User: How can a nanobody grip a surface where acidic and basic side chains lie among nonpolar ones, when burying a charge means stripping away its water? The target is a bacterial Rrf2 family protein.

Target sequence: MDTKFSITLHILVYIAETKDMVTSALLAKSVGTNASHIRKVLAMLKDADIIESRQGKTGISLNVKPEDLTLDKVYYAVYPDKELLHIHDTANPECPVGDNIRDVLLPIFEESERQLILNLKKRTLKNLIDDMYKNYSKKNK

Starting nanobody: QLQLVESGGGLVQAGGSMRLSCAASRNIDIYIMGWHRQAPGKQRELVAKIAWGKPTYADSVKGRFTISRDNTKNTVYLQMNSLKVEDTAVYYCAAKRLGYSGAYWGQGTQVTVSS

In silico complex, binder last:
Amino acid sequence: MDTKFSITLHILVYIAETKDMVTSALLAKSVGTNASHIRKVLAMLKDADIIESRQGKTGISLNVKPEDLTLDKVYYAVYPDKELLHIHDTANPECPVGDNIRDVLLPIFEESERQLILNLKKRTLKNLIDDMYKNYSKKNK
Amino acid sequence: QLQLVESGGGLVQAGGSMRLSCAASRNIDIYIMGWHRQAPGKQRELVAKIAWGKPTYADSVKGRFTISRDNTKNTVYLQMNSLKVEDTAVYYCAAKRLGYSGAYWGQGTQVTVSS
């Protein structure tokens, strides 16, 4: 399982809470990854109209209020083609198990993925930001 | 996979109003919806899109056209007021799924504005 989703959420929190210039180099430093990886994630977020970059302005900014951005939308923006639970397509149709296994597994996997999406939809980028400040306050008592 | 069907086009006199509808075959929650148009001999151009509840309009239609969506009906609308002859075009509904670079297109509906 890759870390693209957590890196994406890190990037979004950084953009939301940094009032001055945000660049891919600063994001790469904060996340602890290379700038090329950061630029790939930024491209996906820009394609989804979640962020924008404007010449002659602050570098990268949000195009959506943090309280309006649920985590399921961020998930779809960076995982367009991924299903978490894949069903093999090589099953032998001349075997009773092979002929039926997809039909049995599909509703189970679809329900499991639906529940994940519903859980992500309950939280916003604003919720993450609030939790970050709560954690920061604990560390600096 | 996603199918888009436009309706509401036709003939209208300059200064008149018309409302286009775009019915989607499935839930549009994860789609950025928009309208494009193509006049004869011209390139297809963006007319309006709506992302995150924020509409965006081409300069040529700003103040005259309004895009809206009804997620309960999986439908997007384009209200066109103060129509001009230069608004004559085939109007296409477009849907862009979050994370995809391509778009789904409807078949188009003709709008003809007569003087």

Expert: In general, a binder has to replace that water with suitable polar partners while fitting closely against the nonpolar groups. All structures and binding changes here are computed predictions, unconfirmed by measurement. Residues are numbered sequentially along each chain, without an antibody numbering scheme.

User: What does W52Y do in the binder's CDR2?

Expert: It is expected to reduce affinity, so the starting design remains the current lead. The edit trades an indole for a smaller phenol, but neither design can be placed reliably on the target, so contacts cannot explain the result.

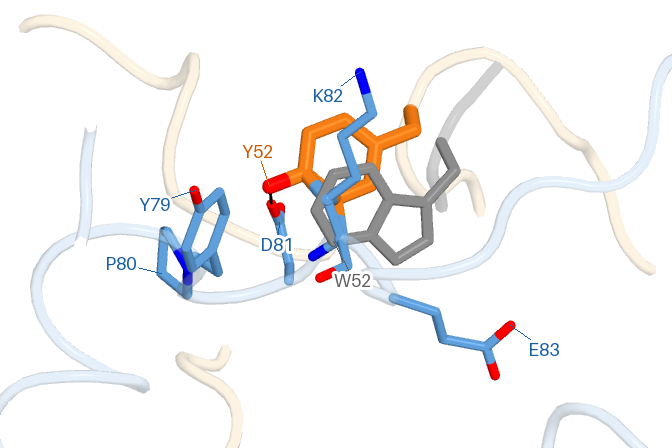
W52Y, with the old binder overlaid on the new pose, shows the old side chain in gray, the new in orange, and target residues Tyr79 to Glu83 in blue. These views use one predicted model apiece and draw its polar contacts as dashes; a bond that most other predictions lack is treated as absent in the text.

User: What about Y100F, in CDR3?

Expert: The modelled interface deteriorates, and the edit is dropped. Phenylalanine keeps the ring of Tyr100 without its hydroxyl. The binding geometry is still uncertain, leaving the cause unclear.

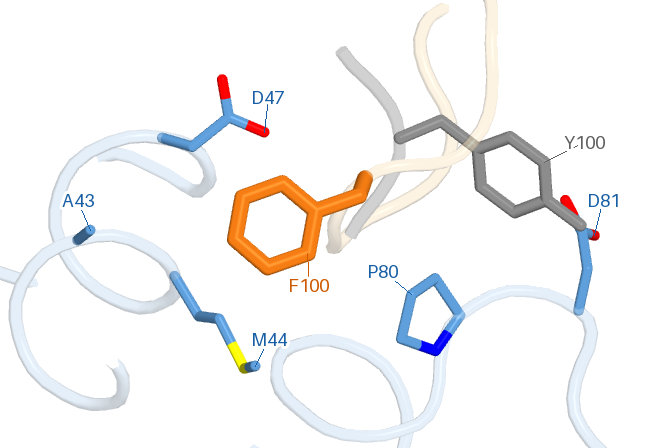
Y100F is shown with target Met44, Asp47, Pro80 and Asp81.

User: And Y100R at the same position?

Expert: This is expected to enhance affinity greatly, and the mutant becomes the current lead. The nanobody now adopts a defined pose, with Arg100 lying against target Pro80 and hydrogen bonding to its backbone. A long, positive hydrogen bond donor plausibly suits this loop, which also carries Asp81, better than either aromatic ring.

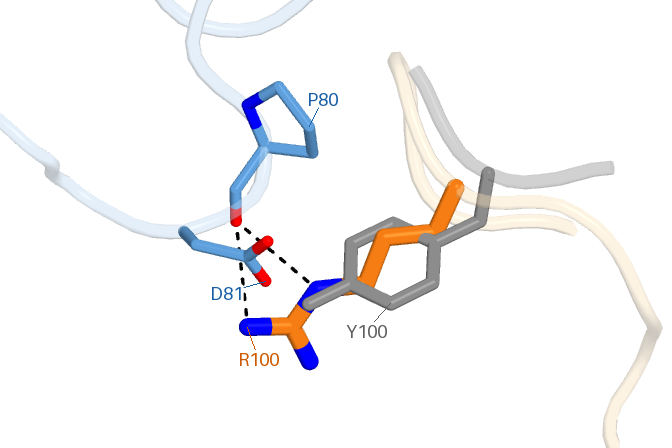
Y100R appears with target Pro80 and Asp81.

User: With Arg100 carried forward, what does G99V do next door?

Expert: The modelled interface deteriorates sharply. Binder Gly99 only grazes target Tyr76, Ala77 and Pro80, yet with valine there is no dependable pose. The loop may need glycine's small size or backbone freedom, and Gly99 stays.

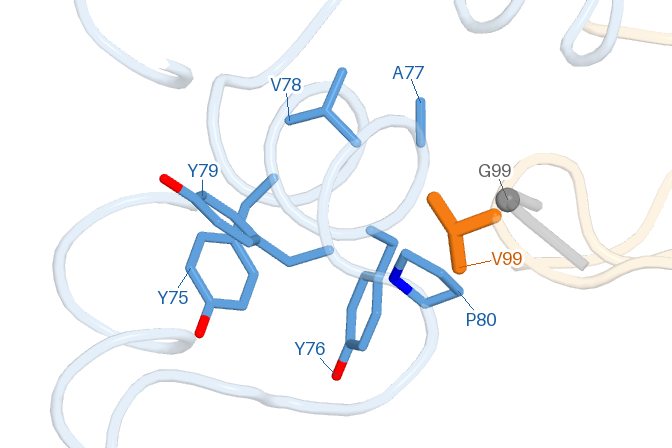
G99V is overlaid on the earlier pose beside target Tyr76, Ala77 and Pro80.

User: How does R97W fare, also in CDR3?

Expert: It is expected to reduce affinity greatly. Binder Arg97 hydrogen bonds to the backbone of target Pro80, whereas the tryptophan mutant has no settled placement. A rigid indole probably cannot reproduce arginine's reach and charge.

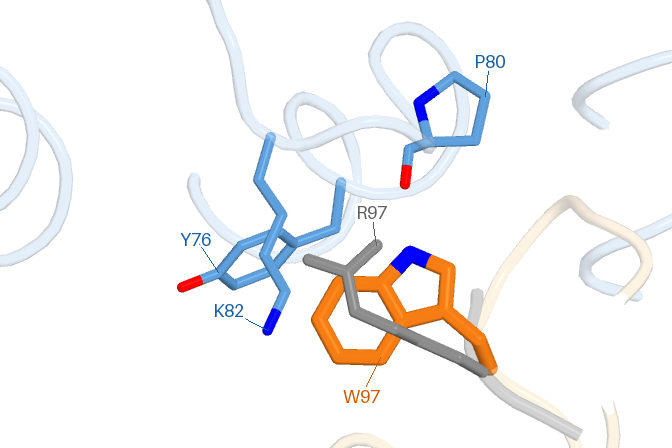
R97W is shown with target Tyr76, Pro80 and Lys82.

User: What about I30V+R97Y, spanning CDR1 and CDR3?

Expert: The modelled interface deteriorates severely, and neither edit is kept. In the current lead, Ile30 rests against target Lys73 and Tyr76 while Arg97 makes its backbone bond; the mutant cannot be positioned reliably. This fits a preference for arginine over aromatics at 97, although shortening Ile30 may also contribute.

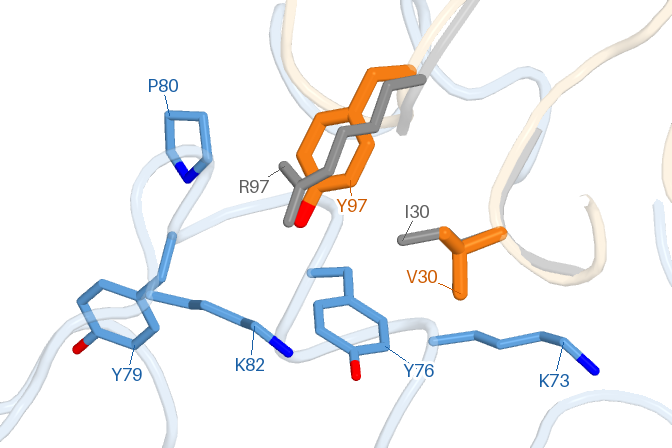
I30V+R97Y appears with target Lys73, Tyr76 and Pro80.

User: What happens with W52Y+A103L, in CDR2 and CDR3?

Expert: The modelled interface improves greatly, and both edits join Arg100 in the current lead. Binder Trp52 hydrogen bonds to the backbone of target Ala48 and Asp49. Tyr52 keeps only the Ala48 bond but nestles against the same target residues: Asp49, Ile50, Val64, Leu69 and Lys73. Position 103 makes no lasting target contact as either alanine or leucine.

Elsewhere, binder Lys96 gains packing against target Asp47, while binder Ile30 and Ala51 lose theirs against Lys73 and Asp49, respectively. Neither edit can take the credit alone. Since W52Y is unfavorable in the starting design, either its effect depends on the surrounding sequence or Leu103 helps indirectly.

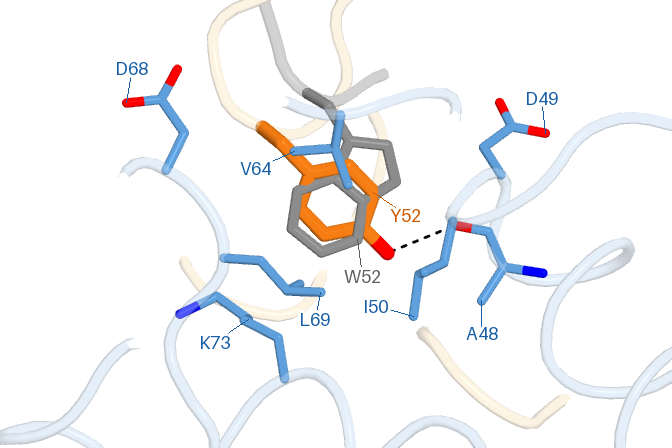
W52Y is shown among target Ala48, Asp49, Ile50, Val64, Leu69 and Lys73.

User: From there, what does L98I+G99F do in CDR3?

Expert: The pair is expected to reduce affinity steeply. Binder Leu98 sits against target Ala48, Lys73 and Tyr76, with Gly99 skimming the surface beside it, and the mutant loses that defined arrangement. Branching nearer the backbone at 98 or a bulky ring at 99 could each disturb the fit.

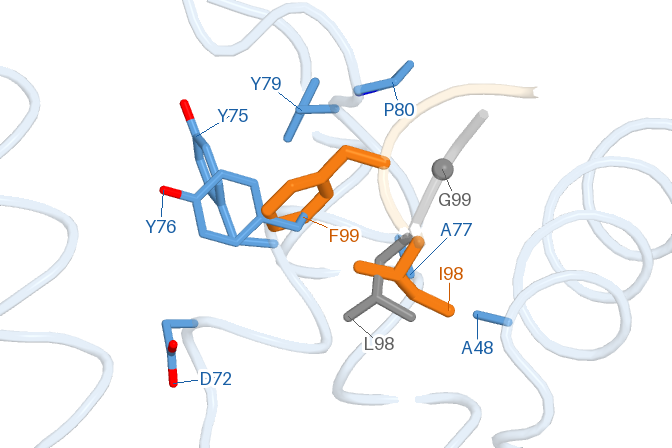
L98I+G99F is overlaid on the earlier pose near target Ala48, Tyr76, Ala77 and Pro80.

User: And L98Q alone?

Expert: Here the modelled interface deteriorates badly, with no reliable pose remaining. Glutamine puts a polar amide where leucine meets target Ala48, Lys73 and Tyr76. This single edit suggests that the patch favors a nonpolar partner.

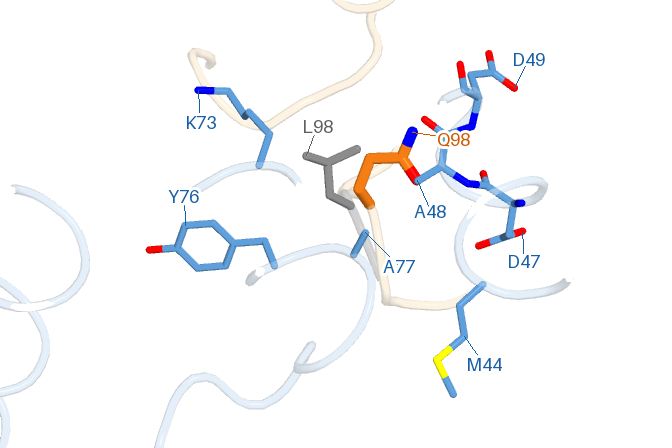
L98Q is overlaid on the earlier pose with target Ala48, Lys73 and Tyr76.

User: What about D29T+L98Y, in CDR1 and CDR3?

Expert: Together they are expected to reduce affinity greatly. Binder Asp29 forms salt bridges with target Lys73 and Lys121, which neutral threonine cannot make, and tyrosine may be too large for the space Leu98 fills. The mutant's placement is uncertain, and either edit could be responsible.

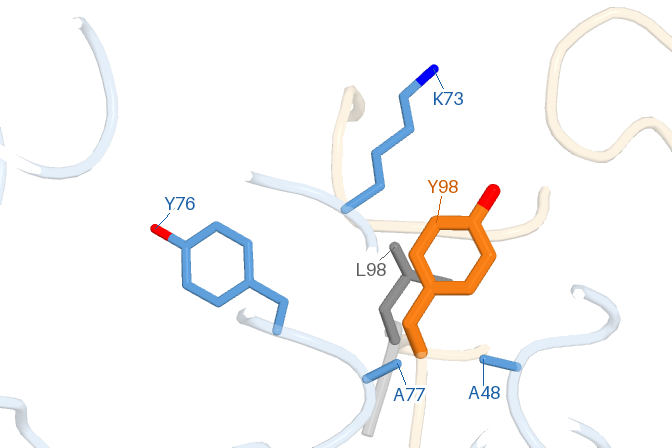
L98Y appears with target Ala48, Lys73, Tyr76 and Ala77.

User: What does I32V do in CDR1?

Expert: The modelled interface deteriorates sharply. Binder Ile32 lies against target Ala48 and Asp49, whereas valine, one carbon smaller, only brushes Asp49. Binder Lys96 also loses its packing against target Asp47. Isoleucine's extra reach seems to help seat this stretch of the target.

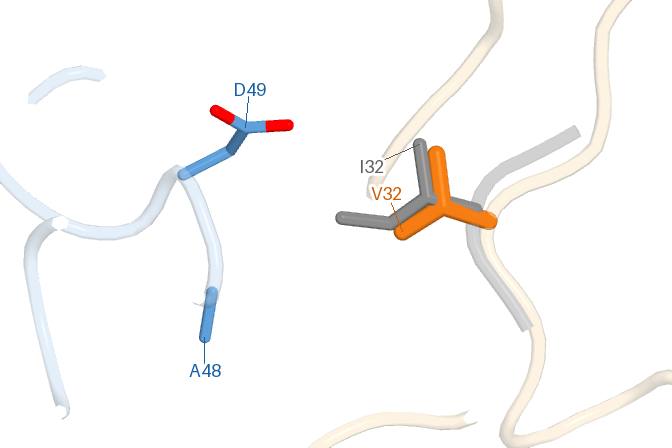
I32V is shown with target Ala48 and Asp49.

User: How does Y52L compare with the current lead?

Expert: It is expected to reduce affinity by a wide margin. Leucine still meets target Ile50, Val64 and Lys73, but gives up the Ala48 backbone bond and the packing with Asp49 and Leu69. Binder Lys54 also loses its hydrogen bond to target Asn63, and Lys96 its packing with Asp47. Tryptophan and tyrosine both combine a broad ring with a hydrogen bond donor, which may be what this spot favors.

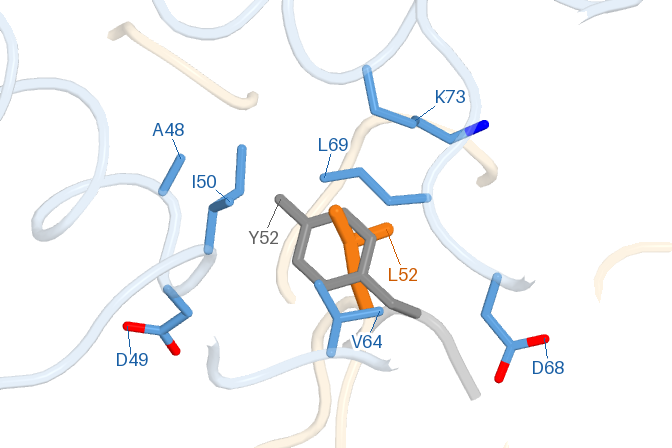
Y52L appears among target Ala48, Asp49, Ile50, Val64, Leu69 and Lys73.

User: What about D29E+K54N, in CDR1 and CDR2?

Expert: The modelled interface deteriorates, so the current lead stands. Like aspartate, Glu29 pairs with target Lys73 and Lys121 while lying near the negative Asp72. Asn54 makes only glancing contact with target Asn63, in place of lysine's hydrogen bond, and binder Lys96 loses its packing with Asp47. The shorter reach at 54 is a plausible cause, but the edits are not separated.

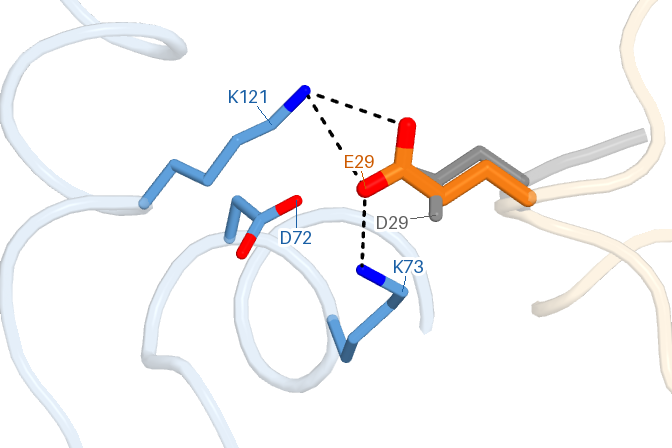
D29E is shown with target Asp72, Lys73 and Lys121.

User: What does K96N do in CDR3?

Expert: This edit is expected to reduce affinity greatly. Binder Lys96 both lies against target Asp47 and forms a salt bridge with it, while the shorter, neutral asparagine scarcely reaches it. Losing both interactions probably explains the drop.

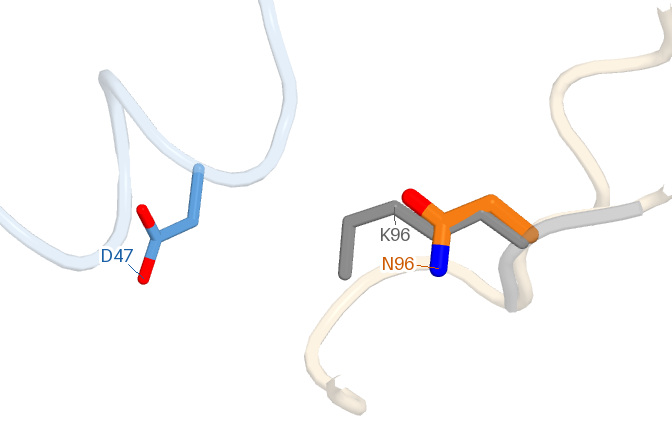
K96N appears beside target Asp47.

User: And K96H?

Expert: The modelled interface deteriorates, though less than with asparagine. Histidine retains packing against target Asp47 but, being mostly uncharged at neutral pH, makes no salt bridge. The two mutants suggest that contact and charge each contribute, and Lys96 stays.

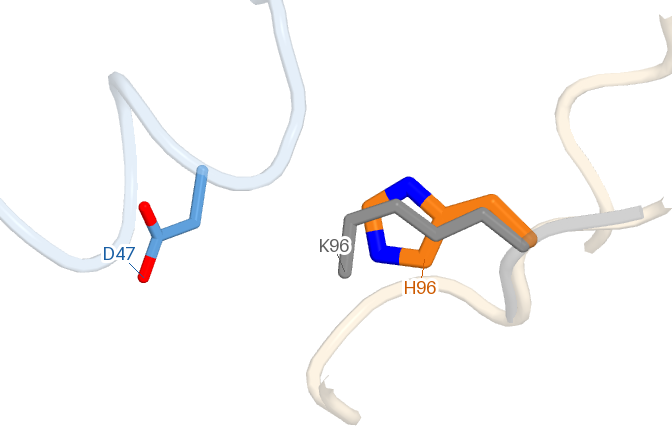
K96H is shown beside target Asp47.

User: What happens with K54G+R100K, in CDR2 and CDR3?

Expert: The combination is expected to reduce affinity strongly. In the current lead, Arg100 forms a salt bridge with target Asp81; lysine preserves it and also rests against Pro80. Gly54, however, loses the hydrogen bond to target Asn63, and binder Tyr52 loses its packing with Asp49 and Ile50. Glycine may loosen CDR2, although a cost from R100K cannot be excluded.

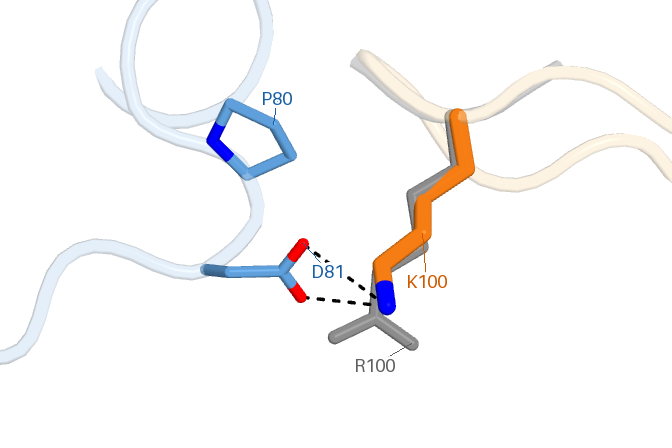
R100K appears with target Pro80 and Asp81.

User: How does I32Q fare in CDR1?

Expert: The modelled interface deteriorates severely. Gln32 gains a hydrogen bond to target Asp49 but surrenders isoleucine's packing with Ala48 and Asp49, and binder Lys96 again loses its packing with Asp47. Together with I32V, this suggests that close nonpolar fit matters more here than an added polar bond.

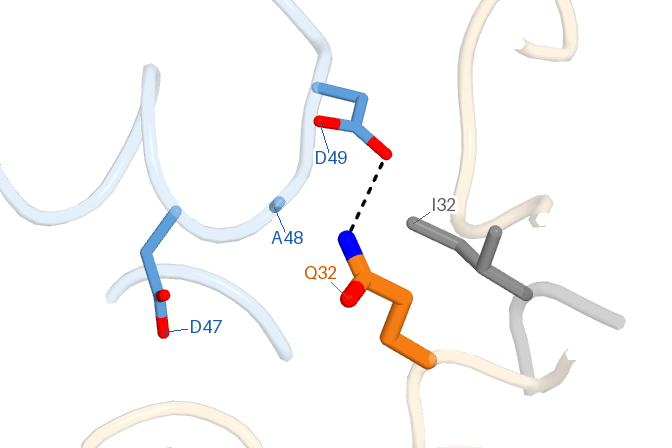
I32Q is shown with target Asp47, Ala48 and Asp49.

User: Which design comes out best overall?

Expert: The W52Y+Y100R+A103L mutant does. Its edits are expected to enhance affinity greatly over the start, although confidence in its modelled interface is only moderate.

Final nanobody: QLQLVESGGGLVQAGGSMRLSCAASRNIDIYIMGWHRQAPGKQRELVAKIAYGKPTYADSVKGRFTISRDNTKNTVYLQMNSLKVEDTAVYYCAAKRLGRSGLYWGQGTQVTVSS

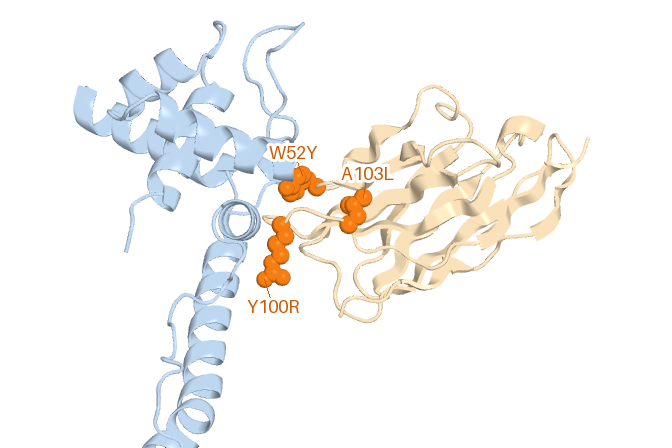
The whole final complex shows the target in pale blue and the binder in pale orange, with side chains that differ from the start as orange spheres.

User: What does this target want from a binder?

Expert: The predictions favor close packing supported by complementary charges. On the binder, that means an aromatic hydrogen bond donor at 52 for the patch around target Ile50, Val64 and Leu69, isoleucine at 32 against Ala48 and Asp49, and leucine at 98 against Ala48, Lys73 and Tyr76. Binder Ile30 adds contact with Tyr76.

They also favor long, positive side chains: binder Lys96, Arg100 and the unedited Lys49 pair with target Asp47, Asp81 and Asp49, respectively, while binder Arg97 and Lys54 hydrogen bond to the Pro80 backbone and Asn63. An acidic residue at binder position 29 meets target Lys73 and Lys121. The role of binder Leu103 remains unresolved.

The predictions argue against bulk at 99, aromatics at 97 or 100, a neutral residue at 96, leucine at 52, a smaller residue at 32, and polar amides at 32 or 98.